Mutations in a nanobody directed at a Floricoccus polyketide cyclase

The nanobody covered a largely hydrophobic helical surface of a polyketide cyclase from Floricoccus, together with a neighbouring loop bearing lysines and a phenylalanine. All structures and outcomes described here were computed, and none was measured.

Target sequence: MEKLFENKTVISADIDEVKNILASSNISQWAYDISGSTECGDDLLELKRPKKTFNGREILNITDGGNEVFYDIKGDKLDYKIKFELTSIGNSTLINEIFYVESRKSFMIILKIMKPIIKKEFMKNLNTLAYILDT

Starting nanobody: QVQLVESGGGLVQAGGSLRLSCAASGFTSSMRIMWWYRQAPGKEREWVAAIYTVDGGTWYADSVKGRFTISRDNAKNTVYLQMNSLKPEDTAVYYCNVNELYSAFEVNTYWGQGTQVTVSA

Predicted complex (target, then binder):
């Protein structure tokens, strides 16, 4: 998989609070472009979006790895991964969100052109997460 | 309504040249990737060249690099494929294709009906 972009933000919350919400099944609480999620197998969630996208049915697997949380998404056109690296800084948490993708060359052309749009929308989700957890 | 109309196909001898045109209309987004695809008999459709309408960036399949040139005329909403040094292996139906970009993962896709290119030995 190839890194497409990364985003960083600082959240005024303890690292365990941040990890717990990222690892929870309630993704729509903070992800603006996810309208819901439904269990569809052991540790698998089917994602719902408010608008139809090219990726159709998307299945998410969440892995908790200590100070890292991994999202592995399998879709109709595109498989992608998000790694959240968490670092405790005083009473706050630094999140490094890293987006990885692999697809055929023609689709990679589309994704690289759309990279600024995708990066900005994912940063918007991080800002919502920060707002929810801000104490 | 989006319309894509290809023209410029035909029969040409190996080593010759052709210029394909795709006249496009009815789009509302300026962020578009315009493609040429081709499909030879018994083969899967494959991309040949692409151009991004915003910055004019271009991409080519390895099989056509150095022989084919994609270009655009923004005033006419038309994309061209200049095909030089044609080979019998270039024989296919050539399709205009457009990806109209909106938001992350929101892309509308449109296809033309195709134009035949035949390269004789």
């Amino acid at each position: 998989m190839e890194k497409l972009f990364e985003n960083k933000t600082v959240i005024s919350a303890d690292i365990d609070e941040v990890k717990n919400i990222l690892a929870s099944s309630n993704i729509s609480q903070w992800a603006y472009d996810i309208s819901g999620s439904t269990e569809c197998g052991d540790d698998l969630l089917e994602l719902k979006r408010p608008k139809k996208t090219f990726n159709g049915r998307e299945i998410l697997n969440i892995t908790d790895g200590g100070n890292e949380v991994f999202y592995d998404i399998k879709g109709d056109k595109l498989d992608y991964k998000i790694k959240f690296e968490l670092t405790s800084i005083g009473n706050s948490t630094l999140i490094n969100e890293i987006f990885y993708v692999e697809s055929r060359k023609s689709f990679m052309i589309i994704l690289k052109i759309m990279k600024p749009i995708i990066k900005k929308e994912f940063m918007k989700n991080l800002n919502t997460l920060a707002y929810i957890l801000d104490t | 309504q989006v319309q894509l109309v290809e023209s410029g196909g035909g029969l040409v001898q190996a080593g010759g040249s052709l210029r394909l045109s795709c006249a496009a209309s009815g789009f509302t987004s300026s962020m578009r990737i315009m493609w040429w695809y081709r499909q030879a008999p018994g083969k899967e459709r494959e991309w040949v060249a692409a151009i991004y309408t915003v910055d004019g960036g271009t991409w080519y399949a390895d099989s056509v690099k150095g022989r084919f040139t994609i270009s655009r005329d923004n005033a006419k909403n038309t994309v061209y494929l200049q095909m030089n040094s044609l080979k019998p292996e270039d024989t296919a139906v050539y399709y205009c294709n457009v990806n109209e970009l909106y938001s992350a993962f929101e892309v509308n896709t449109y296809w033309g009906q195709g134009t035949q290119v035949t390269v004789s030995a």

Residues were numbered sequentially along each chain, without an antibody numbering scheme. Initially, binder Ile33, Trp35, Trp47, Tyr52 and Trp59 lay along the helical stretch from target Lys105 to Ile113, while CDR3, the third binding loop, reached target Thr53 and Phe54.

Trial 1 made p.Tyr102Leu + p.Ser103Glu + p.Val107Met in CDR3. Tyr102 and Ser103 had only grazed the target, whereas Val107 rested against target Phe54 and Met114. With these mutations engineered in, the target was predicted to find the binder a tighter partner, and all three were carried forward. Glu103 formed a salt bridge with target Lys51, Met107 reached target Phe54, Phe107 and Ile110, and Leu102 stayed peripheral. The charge pair and the longer hydrophobic side chain were both plausible contributors, but neither was isolated.

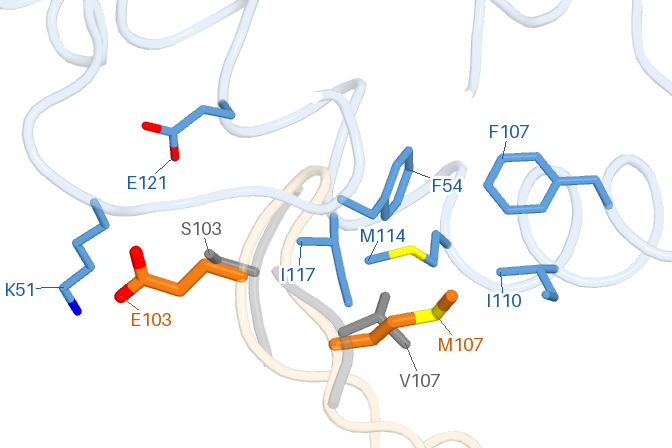
Mutations p.Val107Met + p.Ser103Glu are shown with old side chains in gray, new ones in orange, and target residues, including Lys51, Phe54, Phe107 and Ile110, in blue. In every panel, a dashed line is a polar contact in that particular model; the text counts only contacts that most of the models share.

Trial 2, p.Glu103Arg, reversed the charge paired with target Lys51. With it introduced, predicted affinity held steady, and Glu103 was retained. Arg103 sat near the like-charged Lys51 but bridged to target Glu121, suggesting that one electrostatic partner had been traded for another.

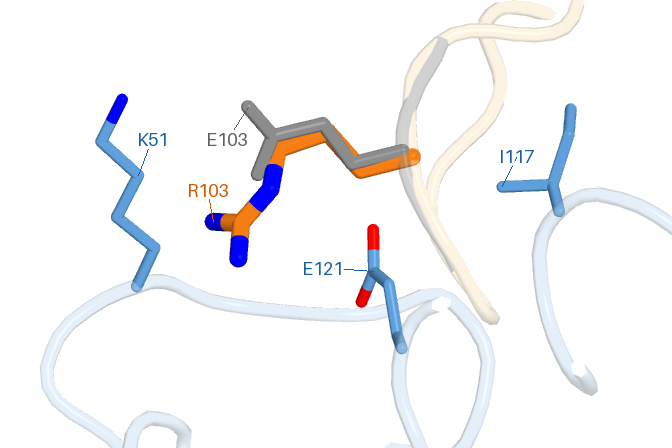
Mutation p.Glu103Arg is shown with target Lys51, Ile117 and Glu121.

Trial 3 combined p.Leu102Phe + p.Glu103Arg + p.Phe105Leu. Leu102 had brushed target Ile117, Glu103 had paired with Lys51, and Phe105 had nestled among target Thr53, Phe54, Tyr80, Phe99, Ile118 and Phe122. Benchmarked against the running best, the variant ranked lower for predicted binding and was dropped. Leu105 kept a backbone hydrogen bond to Phe54 but packed against only Thr53 and Phe54, while Arg103 hydrogen-bonded to target Tyr32. An underfilled aromatic pocket was a likely cause.

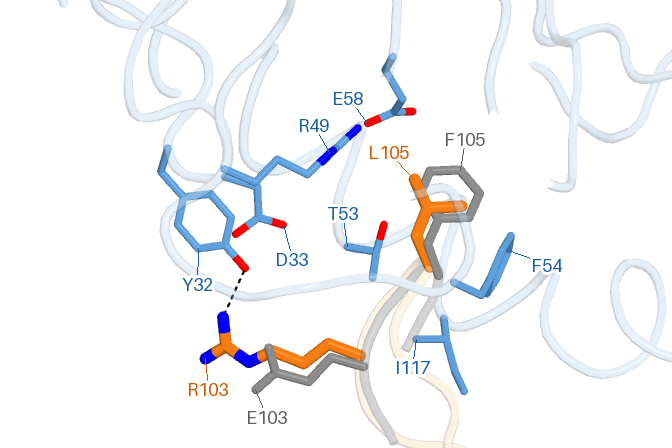
Mutations p.Phe105Leu + p.Glu103Arg are shown with target residues including Tyr32, Thr53 and Phe54.

Trial 4, p.Met31Ile + p.Glu106Arg, altered two residues in light contact, Met31 with target Ile117 and Glu106 with target Lys51, Lys52, Phe54 and Met114. The variant's modelled grip was no tighter or looser than before, so the running best stood. Arg106 lay along target Lys51 to Thr53 and hydrogen-bonded to the Lys52 backbone, while Ile31 had no consistent contact. A gain and a loss may have cancelled.

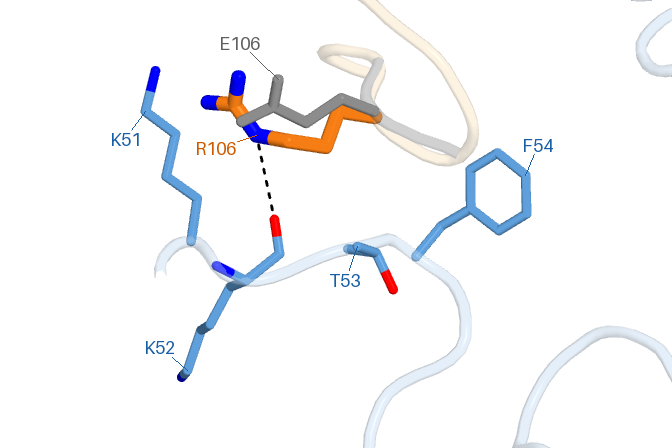
Mutation p.Glu106Arg is shown with target Lys51, Lys52, Thr53 and Phe54.

Trial 5, p.Trp59Ile, replaced a CDR2 ring covering target Ile109 and Ile113. The target was predicted to find this binder a far looser partner, and Trp59 was kept. The nanobody adopted a different pose, with Ile59 against target Thr87 and Ile89. The broad indole probably helped hold the binder on the helix.

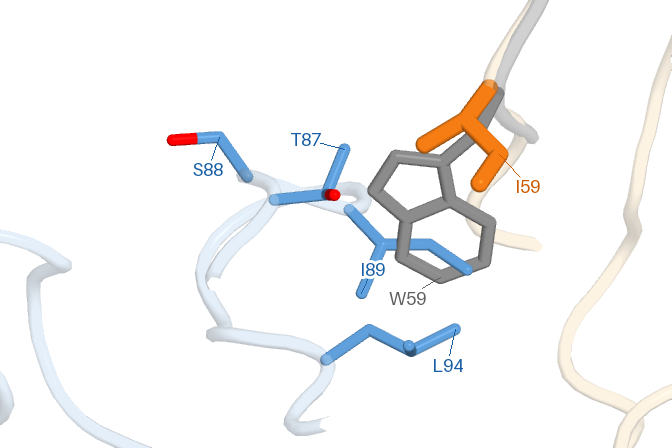
Mutation p.Trp59Ile is shown with target Thr87, Ser88, Ile89 and Leu94, with the old binder superimposed on the new pose.

Trial 6, p.Ala104Met, enlarged a CDR3 residue touching target Ile117, Ile118 and Glu121. With it introduced, computed affinity was about unchanged, and Ala104 remained. Met104 reached target Asp33 and Phe122, but binder Phe105 lost contact with target Phe99 and Phe122, so the neighbours may have competed for space.

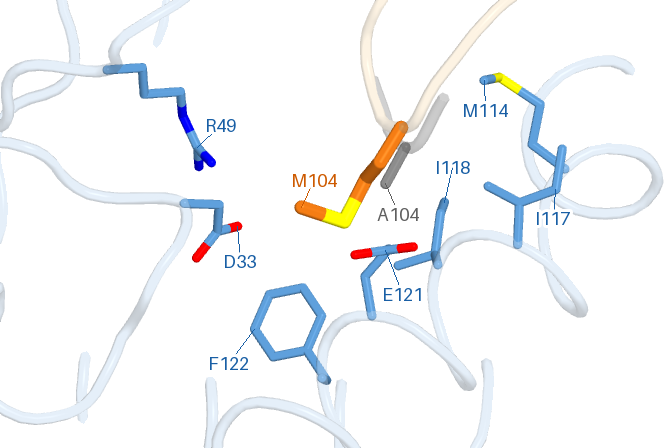
Mutation p.Ala104Met is shown with target residues including Asp33, Ile118, Glu121 and Phe122.

Trial 7, p.Ile33Ser, changed a CDR1 residue seated against target Ile110 and Ile113. Against the running best, the variant ranked far lower for predicted binding and was discarded. Ser33 retained only Ile113, and binder Trp47 lost contact with target Lys105. A small polar side chain presumably covered the two isoleucines poorly.

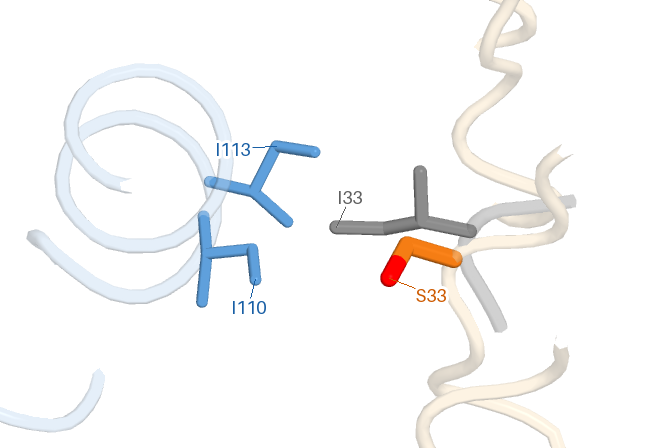
Mutation p.Ile33Ser is shown with target Ile110 and Ile113.

Trial 8 made p.Leu102Phe alone, where leucine had skimmed target Ile117. The modelled grip was about as tight as before, and Leu102 stayed. Phe102 likewise made little contact, consistent with a position at the rim. Since p.Glu103Arg had also been neutral alone, p.Phe105Leu became the likeliest source of the loss in trial 3.

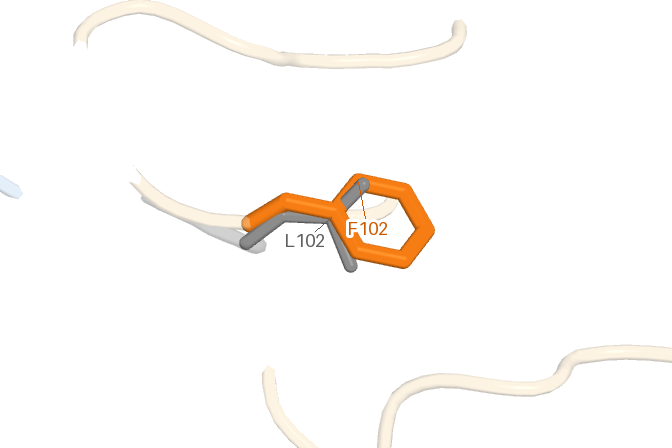
Mutation p.Leu102Phe is shown, with no target residue near enough to draw.

Trial 9 paired p.Tyr52Glu + p.Met107Gly. Tyr52, in CDR2, had touched target Ile113, and Met107 had met target Phe54, Phe107 and Ile110. With both engineered in, the target was expected to find the binder a far looser partner, and neither was kept. The complex could not be placed reliably, leaving the new contacts unknown. Glycine might have emptied a hydrophobic site and made CDR3 more flexible, but the mutations were not separated.

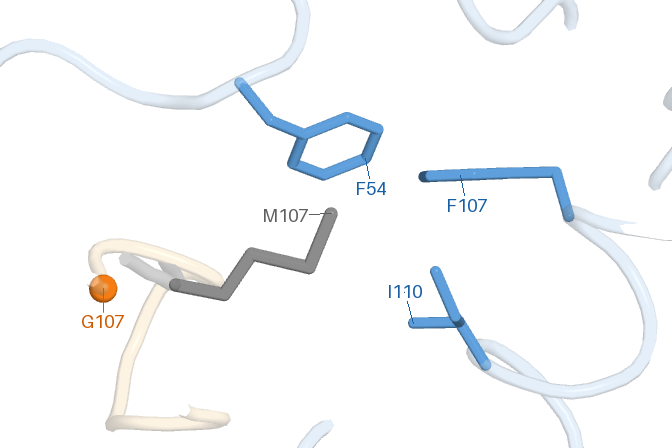
Mutation p.Met107Gly is shown with target Phe54, Phe107 and Ile110.

Trial 10 made p.Glu106Arg alone, replacing the glutamate that lightly touched the target's Lys51 loop. With it introduced, predicted affinity rose, and the variant became the running best. Arg106 again packed along target Lys51, Lys52 and Thr53 and hydrogen-bonded to the Lys52 backbone. These contacts apparently outweighed repulsion from Lys51. The comparison also implied that p.Met31Ile had offset this benefit in trial 4.

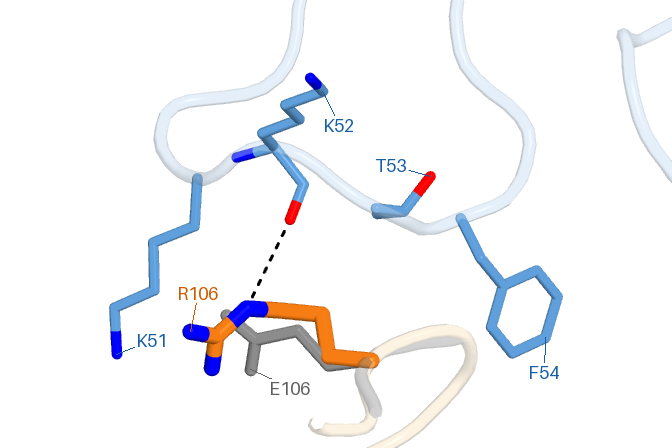
Mutation p.Glu106Arg is shown beside target Lys51, Lys52, Thr53 and Phe54.

Trial 11, p.Phe105Tyr, added a hydroxyl to the ring enclosed by target Thr53, Phe54, Leu78, Phe99, Ile118 and Phe122. Benchmarked against the running best, the variant ranked lower for computed binding and was set aside. Tyr105 kept the backbone hydrogen bond and touched target Glu121, but no longer packed against Phe54, Leu78 or Phe99. The nonpolar pocket probably accommodated the hydroxyl poorly.

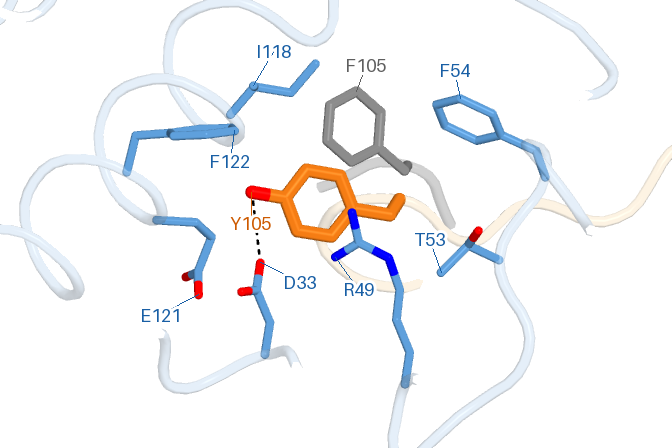
Mutation p.Phe105Tyr is shown with target residues including Thr53, Phe54, Ile118, Glu121 and Phe122.

Trial 12, p.Met31Leu + p.Tyr52Asp, changed residues resting on target Ile117 and Ile113, respectively. The variant's predicted grip was tighter than before, and both mutations were carried forward. Leu31 only grazed Ile117, Asp52 still met Ile113, and binder Leu101 regained contact with Ile113. These modest changes did not clearly explain the gain, and neither mutation could be credited alone.

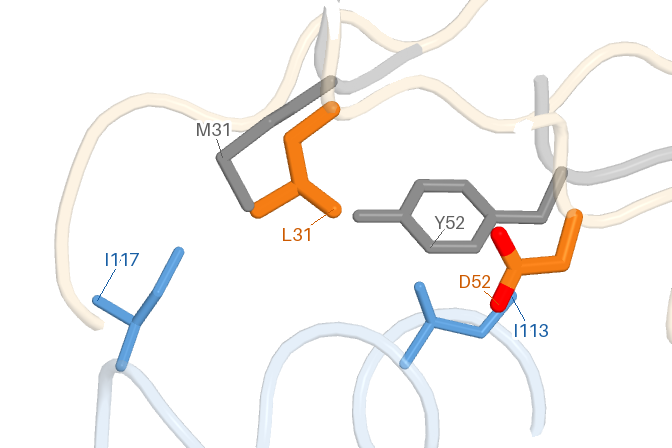
Mutations p.Tyr52Asp + p.Met31Leu are shown with target Ile113 and Ile117.

Trial 13, p.Phe105Met, put a flexible chain in place of the ring, whose pocket contacts now included target Leu111. The target was predicted to find this binder a far looser partner, so Phe105 stayed. Met105 kept the backbone hydrogen bond but packed against only target Thr53 and Phe54. Binder Glu103 lost its salt bridge, and Ala104 its hydrogen bond to target Glu121. Like leucine, methionine seemed to lack the shape to fill the pocket.

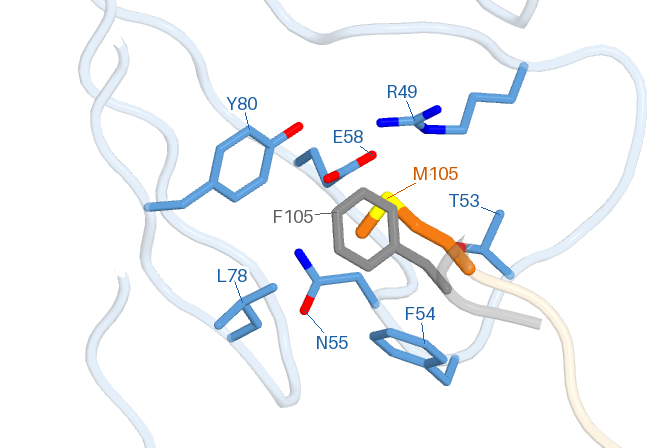
Mutation p.Phe105Met is shown with target residues including Thr53, Phe54, Leu78 and Tyr80.

Trial 14, p.Glu103Ile + p.Arg106Tyr, replaced the residues bonded to target Lys51 and the Lys52 backbone. With both introduced, predicted affinity fell sharply, and the running best stood. Ile103 met target Asp33 and Pro50, and Tyr106 met Lys51 and Thr53. The pose shifted, pulling binder Ile33 off target Ile110 and binder Trp35 off target Ser106 and Ile109. The polar links to the loop may together have kept the binder aligned.

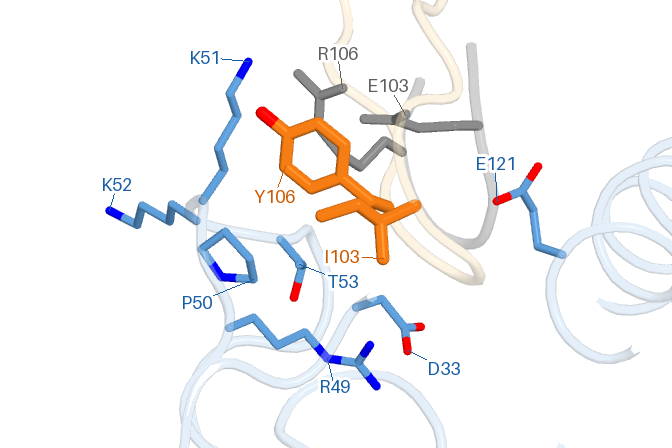
Mutations p.Arg106Tyr + p.Glu103Ile are shown with target residues including Asp33, Pro50, Lys51 and Thr53.

Trial 15 made p.Asp52Ile + p.Asn99Ser. Asp52 had rested against target Ile113, and Asn99, in CDR3, had brushed target Ile110. Compared with the running best, the variant ranked lower for predicted binding and was not adopted. Both new residues kept the same contacts, leaving the loss unexplained and its source unresolved.

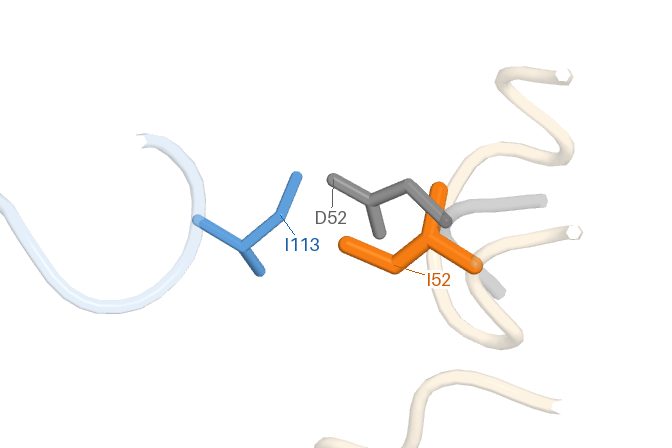
Mutation p.Asp52Ile is shown with target Ile113.

The best design overall came from trial 12 and was predicted to bind far better than the starting nanobody. It carried p.Met31Leu + p.Tyr52Asp + p.Tyr102Leu + p.Ser103Glu + p.Glu106Arg + p.Val107Met.

Final nanobody: QVQLVESGGGLVQAGGSLRLSCAASGFTSSLRIMWWYRQAPGKEREWVAAIDTVDGGTWYADSVKGRFTISRDNAKNTVYLQMNSLKPEDTAVYYCNVNELLEAFRMNTYWGQGTQVTVSA

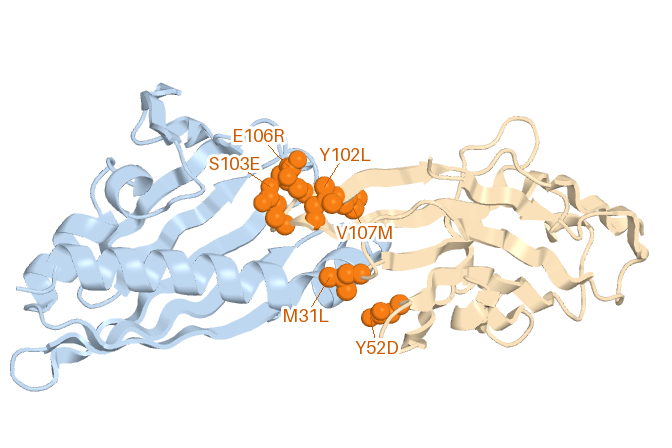
The whole final complex is shown with the target in pale blue, the binder in pale orange, and side chains that differ from the start as orange spheres.

The predictions favored a binder that combined hydrophobic cover of the helical surface with polar links to the adjacent loop. Binder Ile33 and Trp59 supplied bulky nonpolar surfaces against target Ile109, Ile110 and Ile113, alongside Trp35, Trp47 and Leu101, which were never varied. In CDR3, position 105 was best served by phenylalanine in the target's aromatic pocket, and position 106 by arginine reaching the loop backbone. Methionine at 107 and aspartate at 52 belonged to improved combinations, although neither was tested alone. Position 103 accepted glutamate or arginine, each finding an opposite charge, while 102 and 104 tolerated larger hydrophobic residues without benefit.

The predictions disfavored serine at binder position 33, isoleucine at 59, and tyrosine, methionine or probably leucine at 105. They also argued against removing the side chain at 107 alongside glutamate at 52, pairing isoleucine at 52 with serine at 99, and replacing both charged residues at 103 and 106 with uncharged ones.